# Substitutions in a minibinder against a Fic domain toxin

The target was the Fic domain toxin component of a Coriobacteriales toxin-antitoxin system.

Target sequence: MDGNGRLGRLLLTLSLLNDGVLTGAVFYPSYYLKLNRSEYYTRLMNVRQRGAHEEWVAFLCKCLTKSADDAIESLNRLVELRRRNLERLGKATGASVQNGQRLLGLLEASPFMGISDVTEKLDIARTTASKLVEGFERLGILVQREAGRRRYRTFQYEEYLSILRQGSEPL

Starting binder sequence: GKLSKKEKAKKLKKLKPLFEKAYERIDKFFNLAEKSPFPPGPETAKKYAEKSRKFASDLFKDFRDLMKEMAKQ

Co-folded model of the target and the binder:
């Protein structure tokens, strides 16, 4: 039986999982293999030269375990971030609490937005969208991407992106 | 290779807890993700949790089959 064929299928399956959706956004087993690239190649070479499949499987299991643990922590941090921001939005005065909650949900799906995106996606007036984004900026939830620019400004959900970047940074 | 059947069996025994830990942690993650309020939402998260459990089950089956093949040699 071709043990290398099964290992290749395992890597393909991990790649498909990694390409998925938000849950795949925090679970990147391929990232951990890249992080331990030297050991990855050494273990792979040992499979080819000595048939040391057991050492390769052990390394893979450890990488998967660490990747899952990191993903669990990232997901918990995302849940807590949402809870904190919903609480902060519930304490705000003036702006509609419903629109704030709706914008937060949009940002979790698409963490980069301009004012036009907000008006279109929430179906609200531009002045309402601008006030809503300004409120998010005052709370520190949104950060402008183009320092000093007044036109065609885009904003990002920085704390959310910071959590996602932790699990997907290149070596 | 050159490993005796006894040596291969010893290595296989060491691998089992590592595989079980990886499977448990992956399953824990996807159970948590299924309950997550984040997009793509609870319905879609259930679908991915089911696919991930199937992936983990298939991975475990493939791993077990690989271990059986290595024990034959």
């Amino acid at each position: 039986m071709d043990g290398n064929g099964r290992l290749g299928r395992l890597l393909l399956t991990l790649s498909l999982l990694n390409d998925g959706v938000l849950t795949g956004a925090v679970f990147y087993p391929s990232y951990y293999l890249k992080l331990n690239r030297s050991e990855y190649y050494t273990r792979l070479m040992n499979v080819r030269q000595r048939g040391a499949h057991e050492e390769w499987v052990a390394f893979l299991c450890k990488c998967l375990t660490k990747s899952a643990d990191d993903a669990i922590e990232s997901l918990n941090r995302l849940v807590e971030l949402r809870r904190r921001n919903l609480e902060r939005l519930g304490k705000a005065t003036g702006a509609s609490v419903q629109n704030g909650q709706r914008l937060l949900g949009l940002l979790e799906a698409s963490p980069f937005m301009g004012i036009s995106d907000v008006t279109e996606k929430l179906d609200i007036a531009r002045t309402t969208a601008s006030k809503l984004v300004e409120g998010f900026e005052r709370l520190g939830i949104l950060v402008q991407r183009e320092a000093g620019r007044r036109r065609y400004r885009t904003f990002q959900y920085e704390e959310y992106l910071s959590i996602l970047r932790q699990g997907s940074e290149p070596l | 290779g050159k490993l005796s059947k006894k040596e291969k069996a010893k290595k296989l025994k060491k691998l089992k807890p590592l595989f079980e830990k990886a499977y448990e942690r992956i399953d824990k993650f996807f159970n948590l993700a299924e309950k997550s309020p984040f997009p793509p939402g609870p319905e879609t998260a259930k679908k991915y949790a089911e696919k991930s459990r199937k992936f983990a089950s298939d991975l475990f089956k493939d791993f077990r089959d690989l271990m059986k093949e290595m024990a034959k040699q």

All structures and binding outcomes were computed, not measured.

## The binder's helices and connecting loop

Step 1 made K21R, I26A, P40L and F55W in the binder, and predicted binding seemed weaker than for the starting design, the first incumbent. Ile26 had packed against target Phe27 and Leu64, whereas alanine only grazed Leu64 and Ala68. Trp55 kept target Thr13 but traded Leu14 and Leu17 for Leu64. Arg21 stayed on target Thr65, Leu40 reached target Gly24, and the binder shifted. Lost hydrophobic packing was a plausible cause.

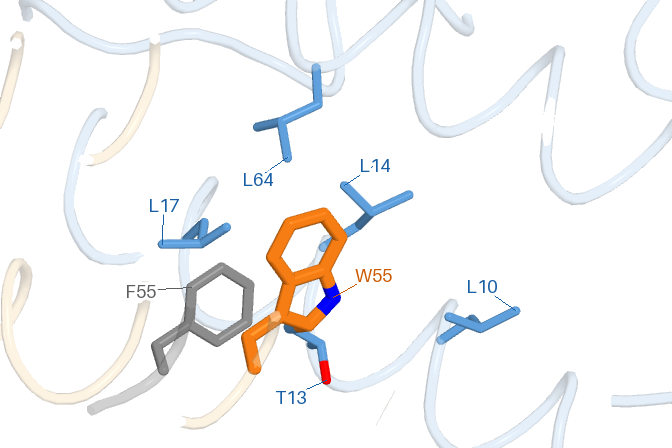
F55W near target Thr13, Leu14, Leu17 and Leu64, with the old side chain gray, the new one orange and target residues blue. Throughout, dashed lines are the polar contacts of just the one model drawn; some don't hold up in repeat predictions, and the text doesn't count them.

Step 2, L32F with L66F, was expected to bind less avidly than the incumbent. Position 32 left target Ile72 for Leu75 and Asn76, while position 66 went from glancing contacts to packing on target His53 and Val57. Binder Arg25 and Met70 lost their packing on target Asp69 and His53, respectively, so the larger rings may have disturbed nearby contacts.

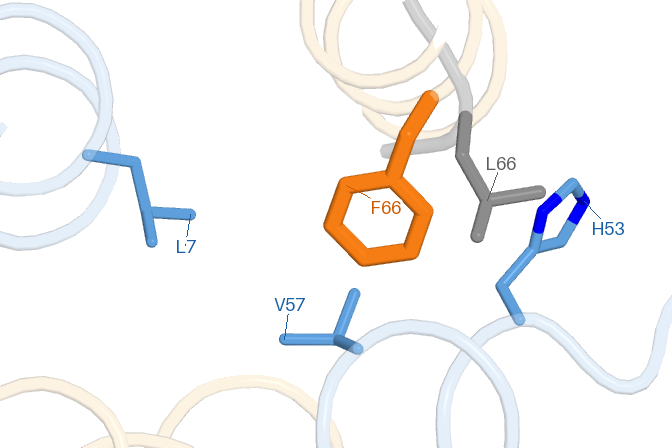
L66F near target Leu7, His53 and Val57, with the old binder laid onto the new pose.

Step 3 paired L32K with P39G, and the prediction pointed to weaker binding. Lys32 lay against target Ile72 as leucine had, but brought a charge to that hydrophobic spot. Gly39 gave up proline's light touch on target Leu22 and probably loosened the loop. The binder moved, and either substitution could have been responsible.

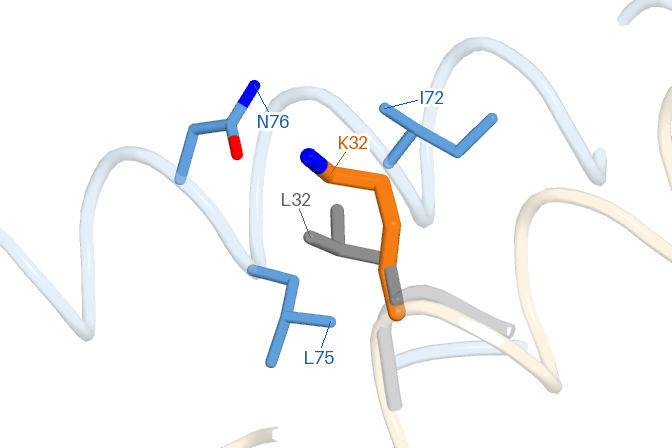
L32K beside target Ile72, Leu75 and Asn76.

Step 4 introduced P37G and F63I, and in the model this variant seemed to bind more strongly, becoming the incumbent. Pro37 had rested against target Arg82; now Gly37 and its neighbor Ser36 formed backbone hydrogen bonds to it. Position 63 moved from target Val57 to Leu10 and Leu60, and in the shifted pose binder Leu59 gained target Thr13 and Leu64. Removing proline may have let the backbone turn toward the arginine, while the smaller Ile63 may have helped helix 2 settle.

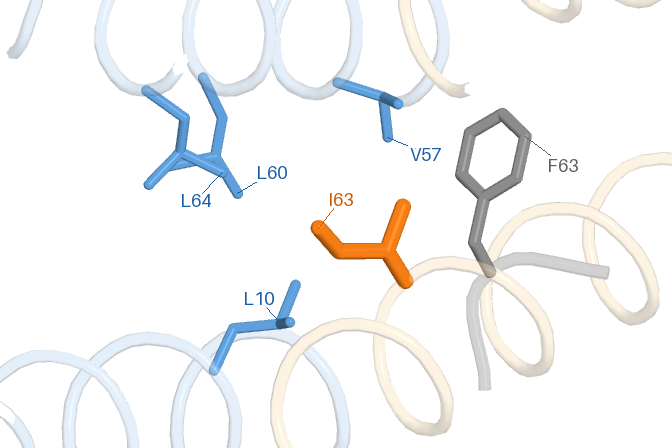
F63I among target Leu10, Val57, Leu60 and Leu64.

Step 5, K28L with D65F, gave a mutant expected to bind less avidly than the new incumbent. Leu28 preserved the packing on target Ile72. Asp65 had formed a salt bridge with target Arg6, whereas phenylalanine found no stable partner. The binder shifted and its Gly37 lost the hydrogen bond to target Arg82, suggesting that the cost lay in polar contacts.

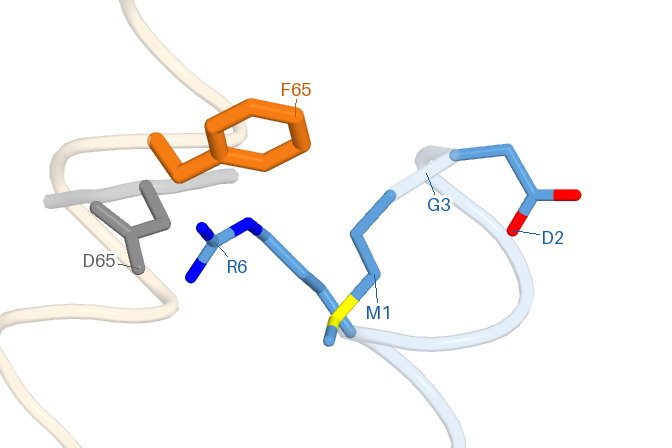
D65F near target Met1, Asp2, Gly3 and Arg6.

Step 6 combined L3K, K11R, F19M and A22E, and far weaker binding was predicted. The variant could not be placed reliably, so its contacts were unknown. Previously, binder Leu3 had no steady partner, Lys11 lay on target Glu54, and Phe19 grazed target Cys61. Ala22 had sat against target Cys61 with a backbone hydrogen bond to Thr65. A charged glutamate in such close quarters was a reasonable suspect, though it was not tested alone.

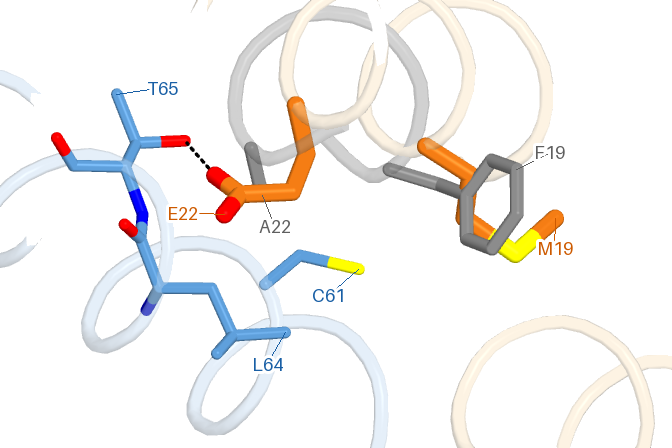
A22E and F19M with target Cys61, Leu64 and Thr65.

## Helix 2 and the loop around Phe38

Step 7 made S52Q, F55I, D62L and M70I; modelled binding appeared stronger, and all four joined the incumbent. Ser52 had scarcely reached target Leu17, but the longer glutamine hydrogen-bonded to its backbone. Leu62 packed on target Arg9 and Leu10, giving up aspartate's salt bridge to Arg9 and hydrogen bond to Thr13. Ile55 retained target Leu16 and Leu17, and Ile70 retained target His53 and Glu54. Binder Pro39 and Tyr48 gained target Val21, and binder Leu59 gained target Leu10. Broader nonpolar packing may have outweighed the polar losses.

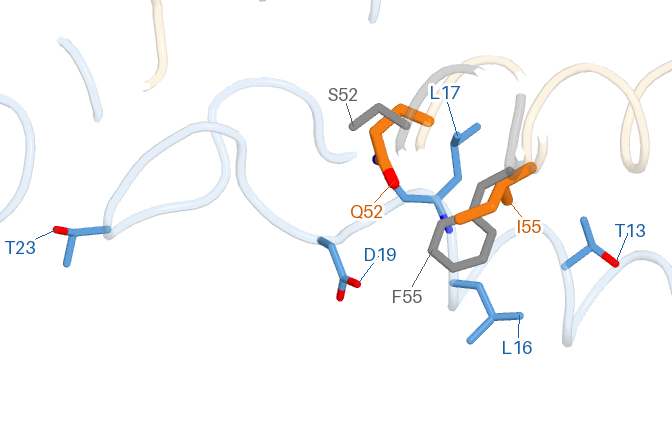
F55I and S52Q near target Thr13, Leu16, Leu17 and Asp19.

Step 8, carrying L15F, L32Y, F38M and D58T, was expected to bind far less avidly. Phe15 lost target Val57, Met38 lost target Leu75, and Thr58 lost a faint contact with target Thr13. Tyr32 kept leucine's partners and added a hydrogen bond to target Asn76. That apparently could not offset a shift that took binder Pro39 and Tyr48 off target Val21, and binder Pro40 off target Glu108.

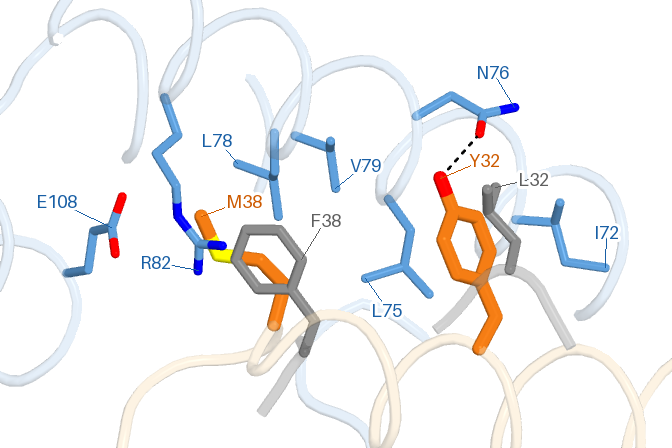
F38M and L32Y with target Ile72, Leu75, Asn76, Val79 and Arg82.

Step 9 paired A22L with F38L, and the prediction was for much weaker binding. Leu22 packed on target Cys61, Leu64 and Thr65 but lacked alanine's backbone hydrogen bond, while Leu38 no longer reached target Leu75. The binder moved, losing contacts that included its Ile26 on target Leu64 and its Gly37 on target Arg82. Bulk at position 22 may have wedged helix 1 away, although the loop substitution could also have contributed.

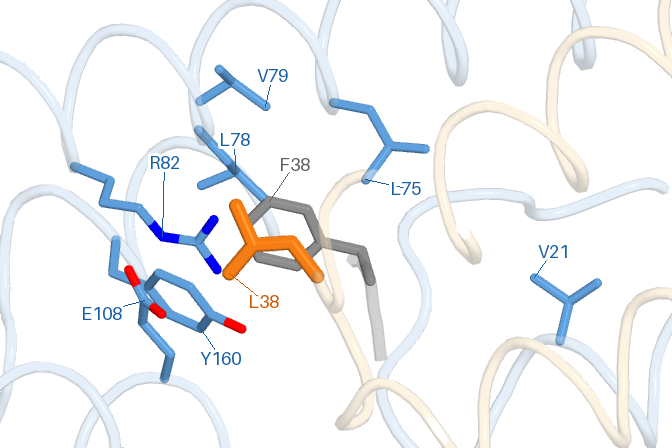
F38L among target Leu75, Leu78, Val79, Arg82 and Glu108.

Step 10 made P40V, L59Q, L62Y and E69D, and computed binding seemed far weaker. Leu59 had nestled among target Leu10, Thr13 and Leu64, where glutamine held no steady contact. Tyr62 left target Arg9 and Leu10 and only brushed Trp56. The shorter Asp69 lost glutamate's salt bridge to target Arg6, and Val40 merely grazed target Ala109, where proline had packed on both Glu108 and Ala109. The pose changed, probably because helix 2 had lost much of its grip.

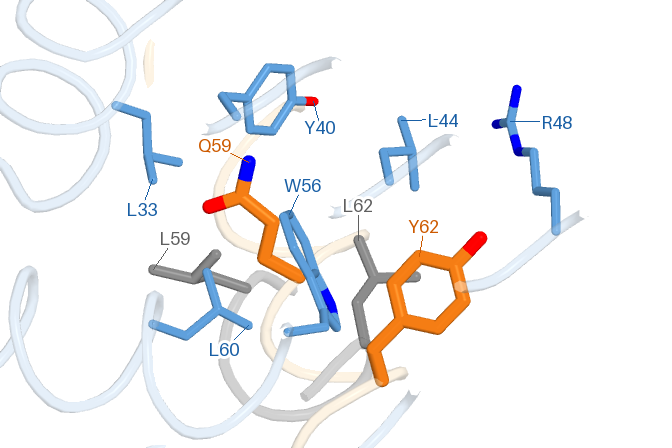
L59Q and L62Y with target Tyr40, Leu44, Trp56 and Leu60, the old binder laid onto the new pose.

## Around target Cys61 and Leu17

Step 11, F19A with A33V, was expected to bind about as well as the incumbent, which was kept. Alanine skimmed target Cys61 just as Phe19 had, suggesting that the ring contributed little. Val33 turned a light touch on target Leu75 into packing, and binder Pro39 gained target Leu22, without evident net benefit.

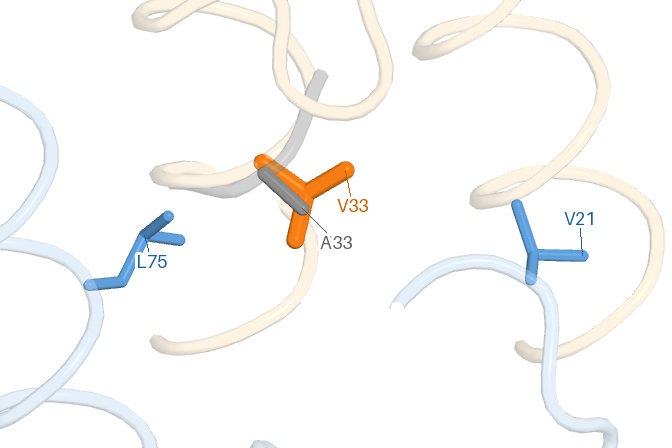
A33V near target Val21 and Leu75.

Step 12 introduced L18M and Q52S, with predicted binding on par with the incumbent, so neither was retained. Met18 covered target Ala58 and Lys62 as leucine had. Returning to Ser52 removed the hydrogen bond to the backbone of target Leu17, which suggested that this bond alone did not explain the gain in step 7.

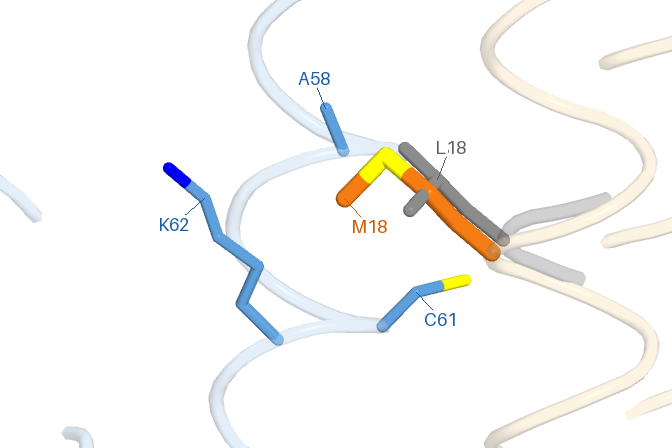
L18M beside target Ala58, Cys61 and Lys62.

Step 13 made F19L and L66I; modelled binding seemed about equal, and the incumbent stayed. Leu19 packed on target Cys61, which phenylalanine had only skimmed. Ile66 kept target Arg6 and His53 but lost Val57, as did binder Met67. These modest exchanges among hydrophobic contacts may have cancelled out.

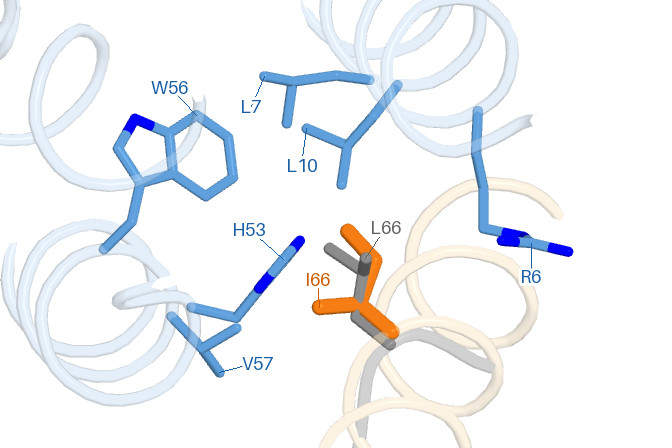
L66I near target Arg6, His53 and Val57.

Step 14, with L18F, F30L, L62M and I63T, was expected to bind less avidly. Phe18 added target Cys61 to leucine's contacts, but Leu30 lost target Phe27, and Met62 left target Arg9 and Leu10 for Trp56. Thr63 kept target Leu60 and added Leu11, placing a hydroxyl in nonpolar surroundings. The binder shifted, its Pro39 and Tyr48 leaving target Val21, so the new packing apparently did not replace the old.

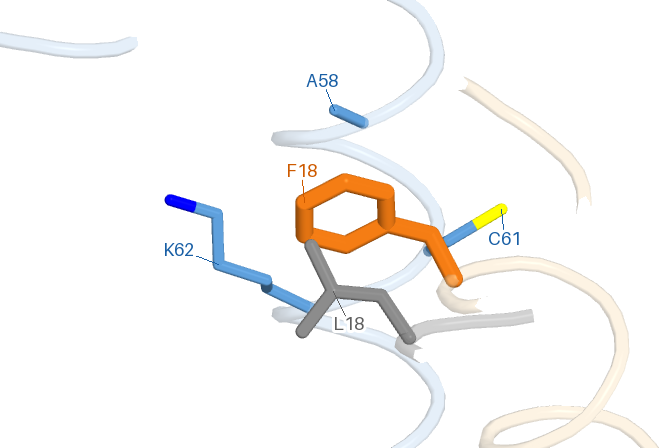
L18F beside target Ala58, Cys61 and Lys62.

## The loop and the flanks of both helices

Step 15 combined I26F, F38I, E50R and K68A, and binding was predicted to be on par with the incumbent, which remained. Phe26 kept target Phe27 and Leu64 and added Leu17 and Ala68. Ile38 held target Leu78 and Val79 and gained Tyr160, but lost Leu75, Arg82 and Glu108. Positions 50 and 68 had no stable contacts before or after. Either isoleucine sufficed at 38, or gains around Phe26 compensated.

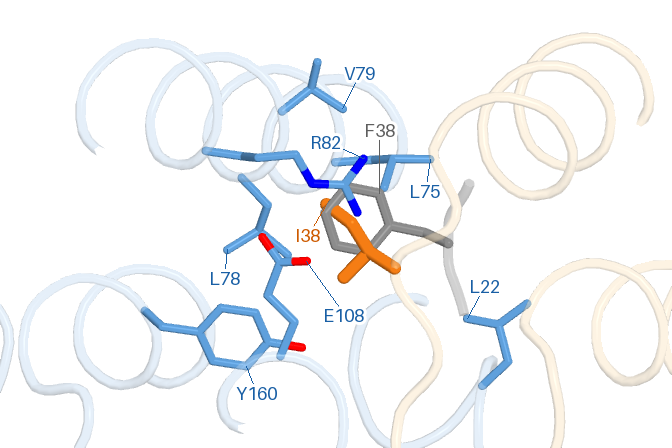
F38I among target Leu75, Leu78, Val79, Arg82 and Tyr160.

Step 16 made K11M, F19L, G37D and I55V, and computed binding looked much the same, leaving the incumbent in place. Met11 still lay on target Glu54, Leu19 packed more fully on target Cys61, and Val55 retained target Leu16 and Leu17. Asp37 preserved the backbone hydrogen bond to target Arg82, so that interaction did not require glycine.

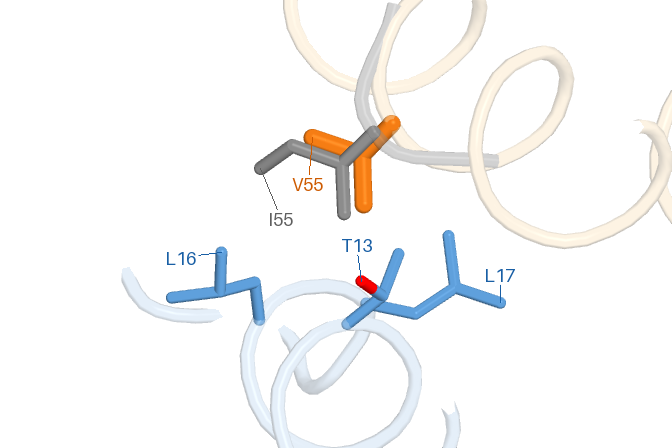
I55V beside target Thr13, Leu16 and Leu17.

Step 17, carrying L15K, R25Q, L32W and D65Y, was expected to bind far less avidly. No dependable pose emerged, leaving only the old contacts to interpret. Leu15 had packed on target Glu54, Val57 and Ala58, and Arg25 had formed a salt bridge with target Asp69. Leu32 had covered target Ile72 and Leu75, while Asp65 by now only brushed target Arg6. Adding charge at 15, removing it at 25 and enlarging 32 may together have unseated helix 1.

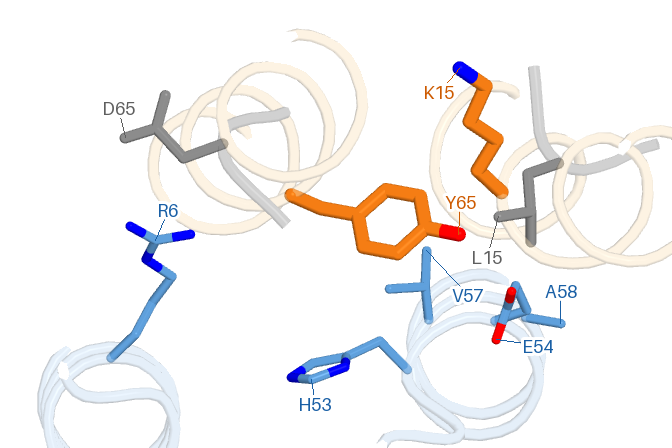
L15K and D65Y with target Arg6, Glu54, Val57 and Ala58, the variant laid onto the earlier design's pose.

Step 18 introduced F19E, K51R, A56M and I63L, with predicted binding comparable to the incumbent's, and none was kept. Glu19 and Met56 grazed target Cys61 and Leu17, respectively, like their predecessors, and Arg51 came just within reach of target Asp19 and Gly20. Leu63 exchanged target Leu60 for Leu10 and Val57, while binder Leu59 lost target Leu64. Position 19 seemed peripheral enough to accept even a charge.

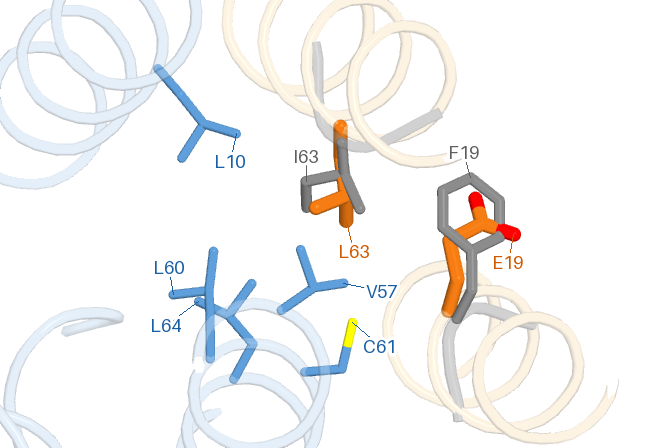
I63L and F19E near target Leu10, Val57, Leu60 and Cys61.

## The whole interface

The best design came from step 7 and carried P37G, S52Q, F55I, D62L, F63I and M70I. It was predicted to bind far better than the start, with a confidently modelled interface.

Final binder sequence: GKLSKKEKAKKLKKLKPLFEKAYERIDKFFNLAEKSGFPPGPETAKKYAEKQRKIASDLFKLIRDLMKEIAKQ

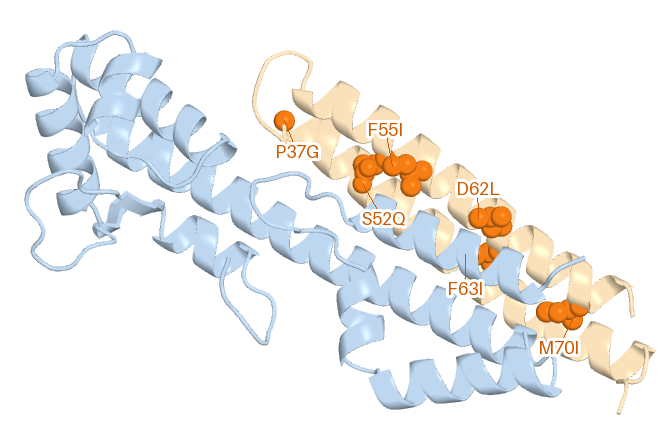
The final complex, with the target pale blue, the binder pale orange and side chains that differ from the start as orange spheres.

Because substitutions always came in groups, preferences at single positions remained inferences. On binder helix 1, the predictions favored Leu15 against target Val57, a small Ala22 against target Cys61, and a positive Arg25 opposite target Asp69. Hydrophobic residues at binder 26, 29, 30 and 32 covered target Phe27, Leu64, Ile72 and Leu75.

In the binder's loop, they favored a backbone at 36 and 37 able to hydrogen-bond to target Arg82, prolines at 39 and 40, and Phe38 against target Leu75, Leu78 and Val79. Isoleucine was tolerated at 38 in one combination.

On binder helix 2, they favored aliphatic side chains: isoleucine or valine at 55 against target Leu16 and Leu17, leucines at 59 and 62 around target Leu10, and isoleucine or leucine at 63. Binder Glu69 paired with target Arg6, and binder Ile70 covered target His53 and Glu54.

Binder positions 19 and 52 were permissive. The predictions disfavored combinations that enlarged Ala22, shrank Ile26, replaced Leu15, Leu32 or Leu62, or put polar side chains at 59 or 63.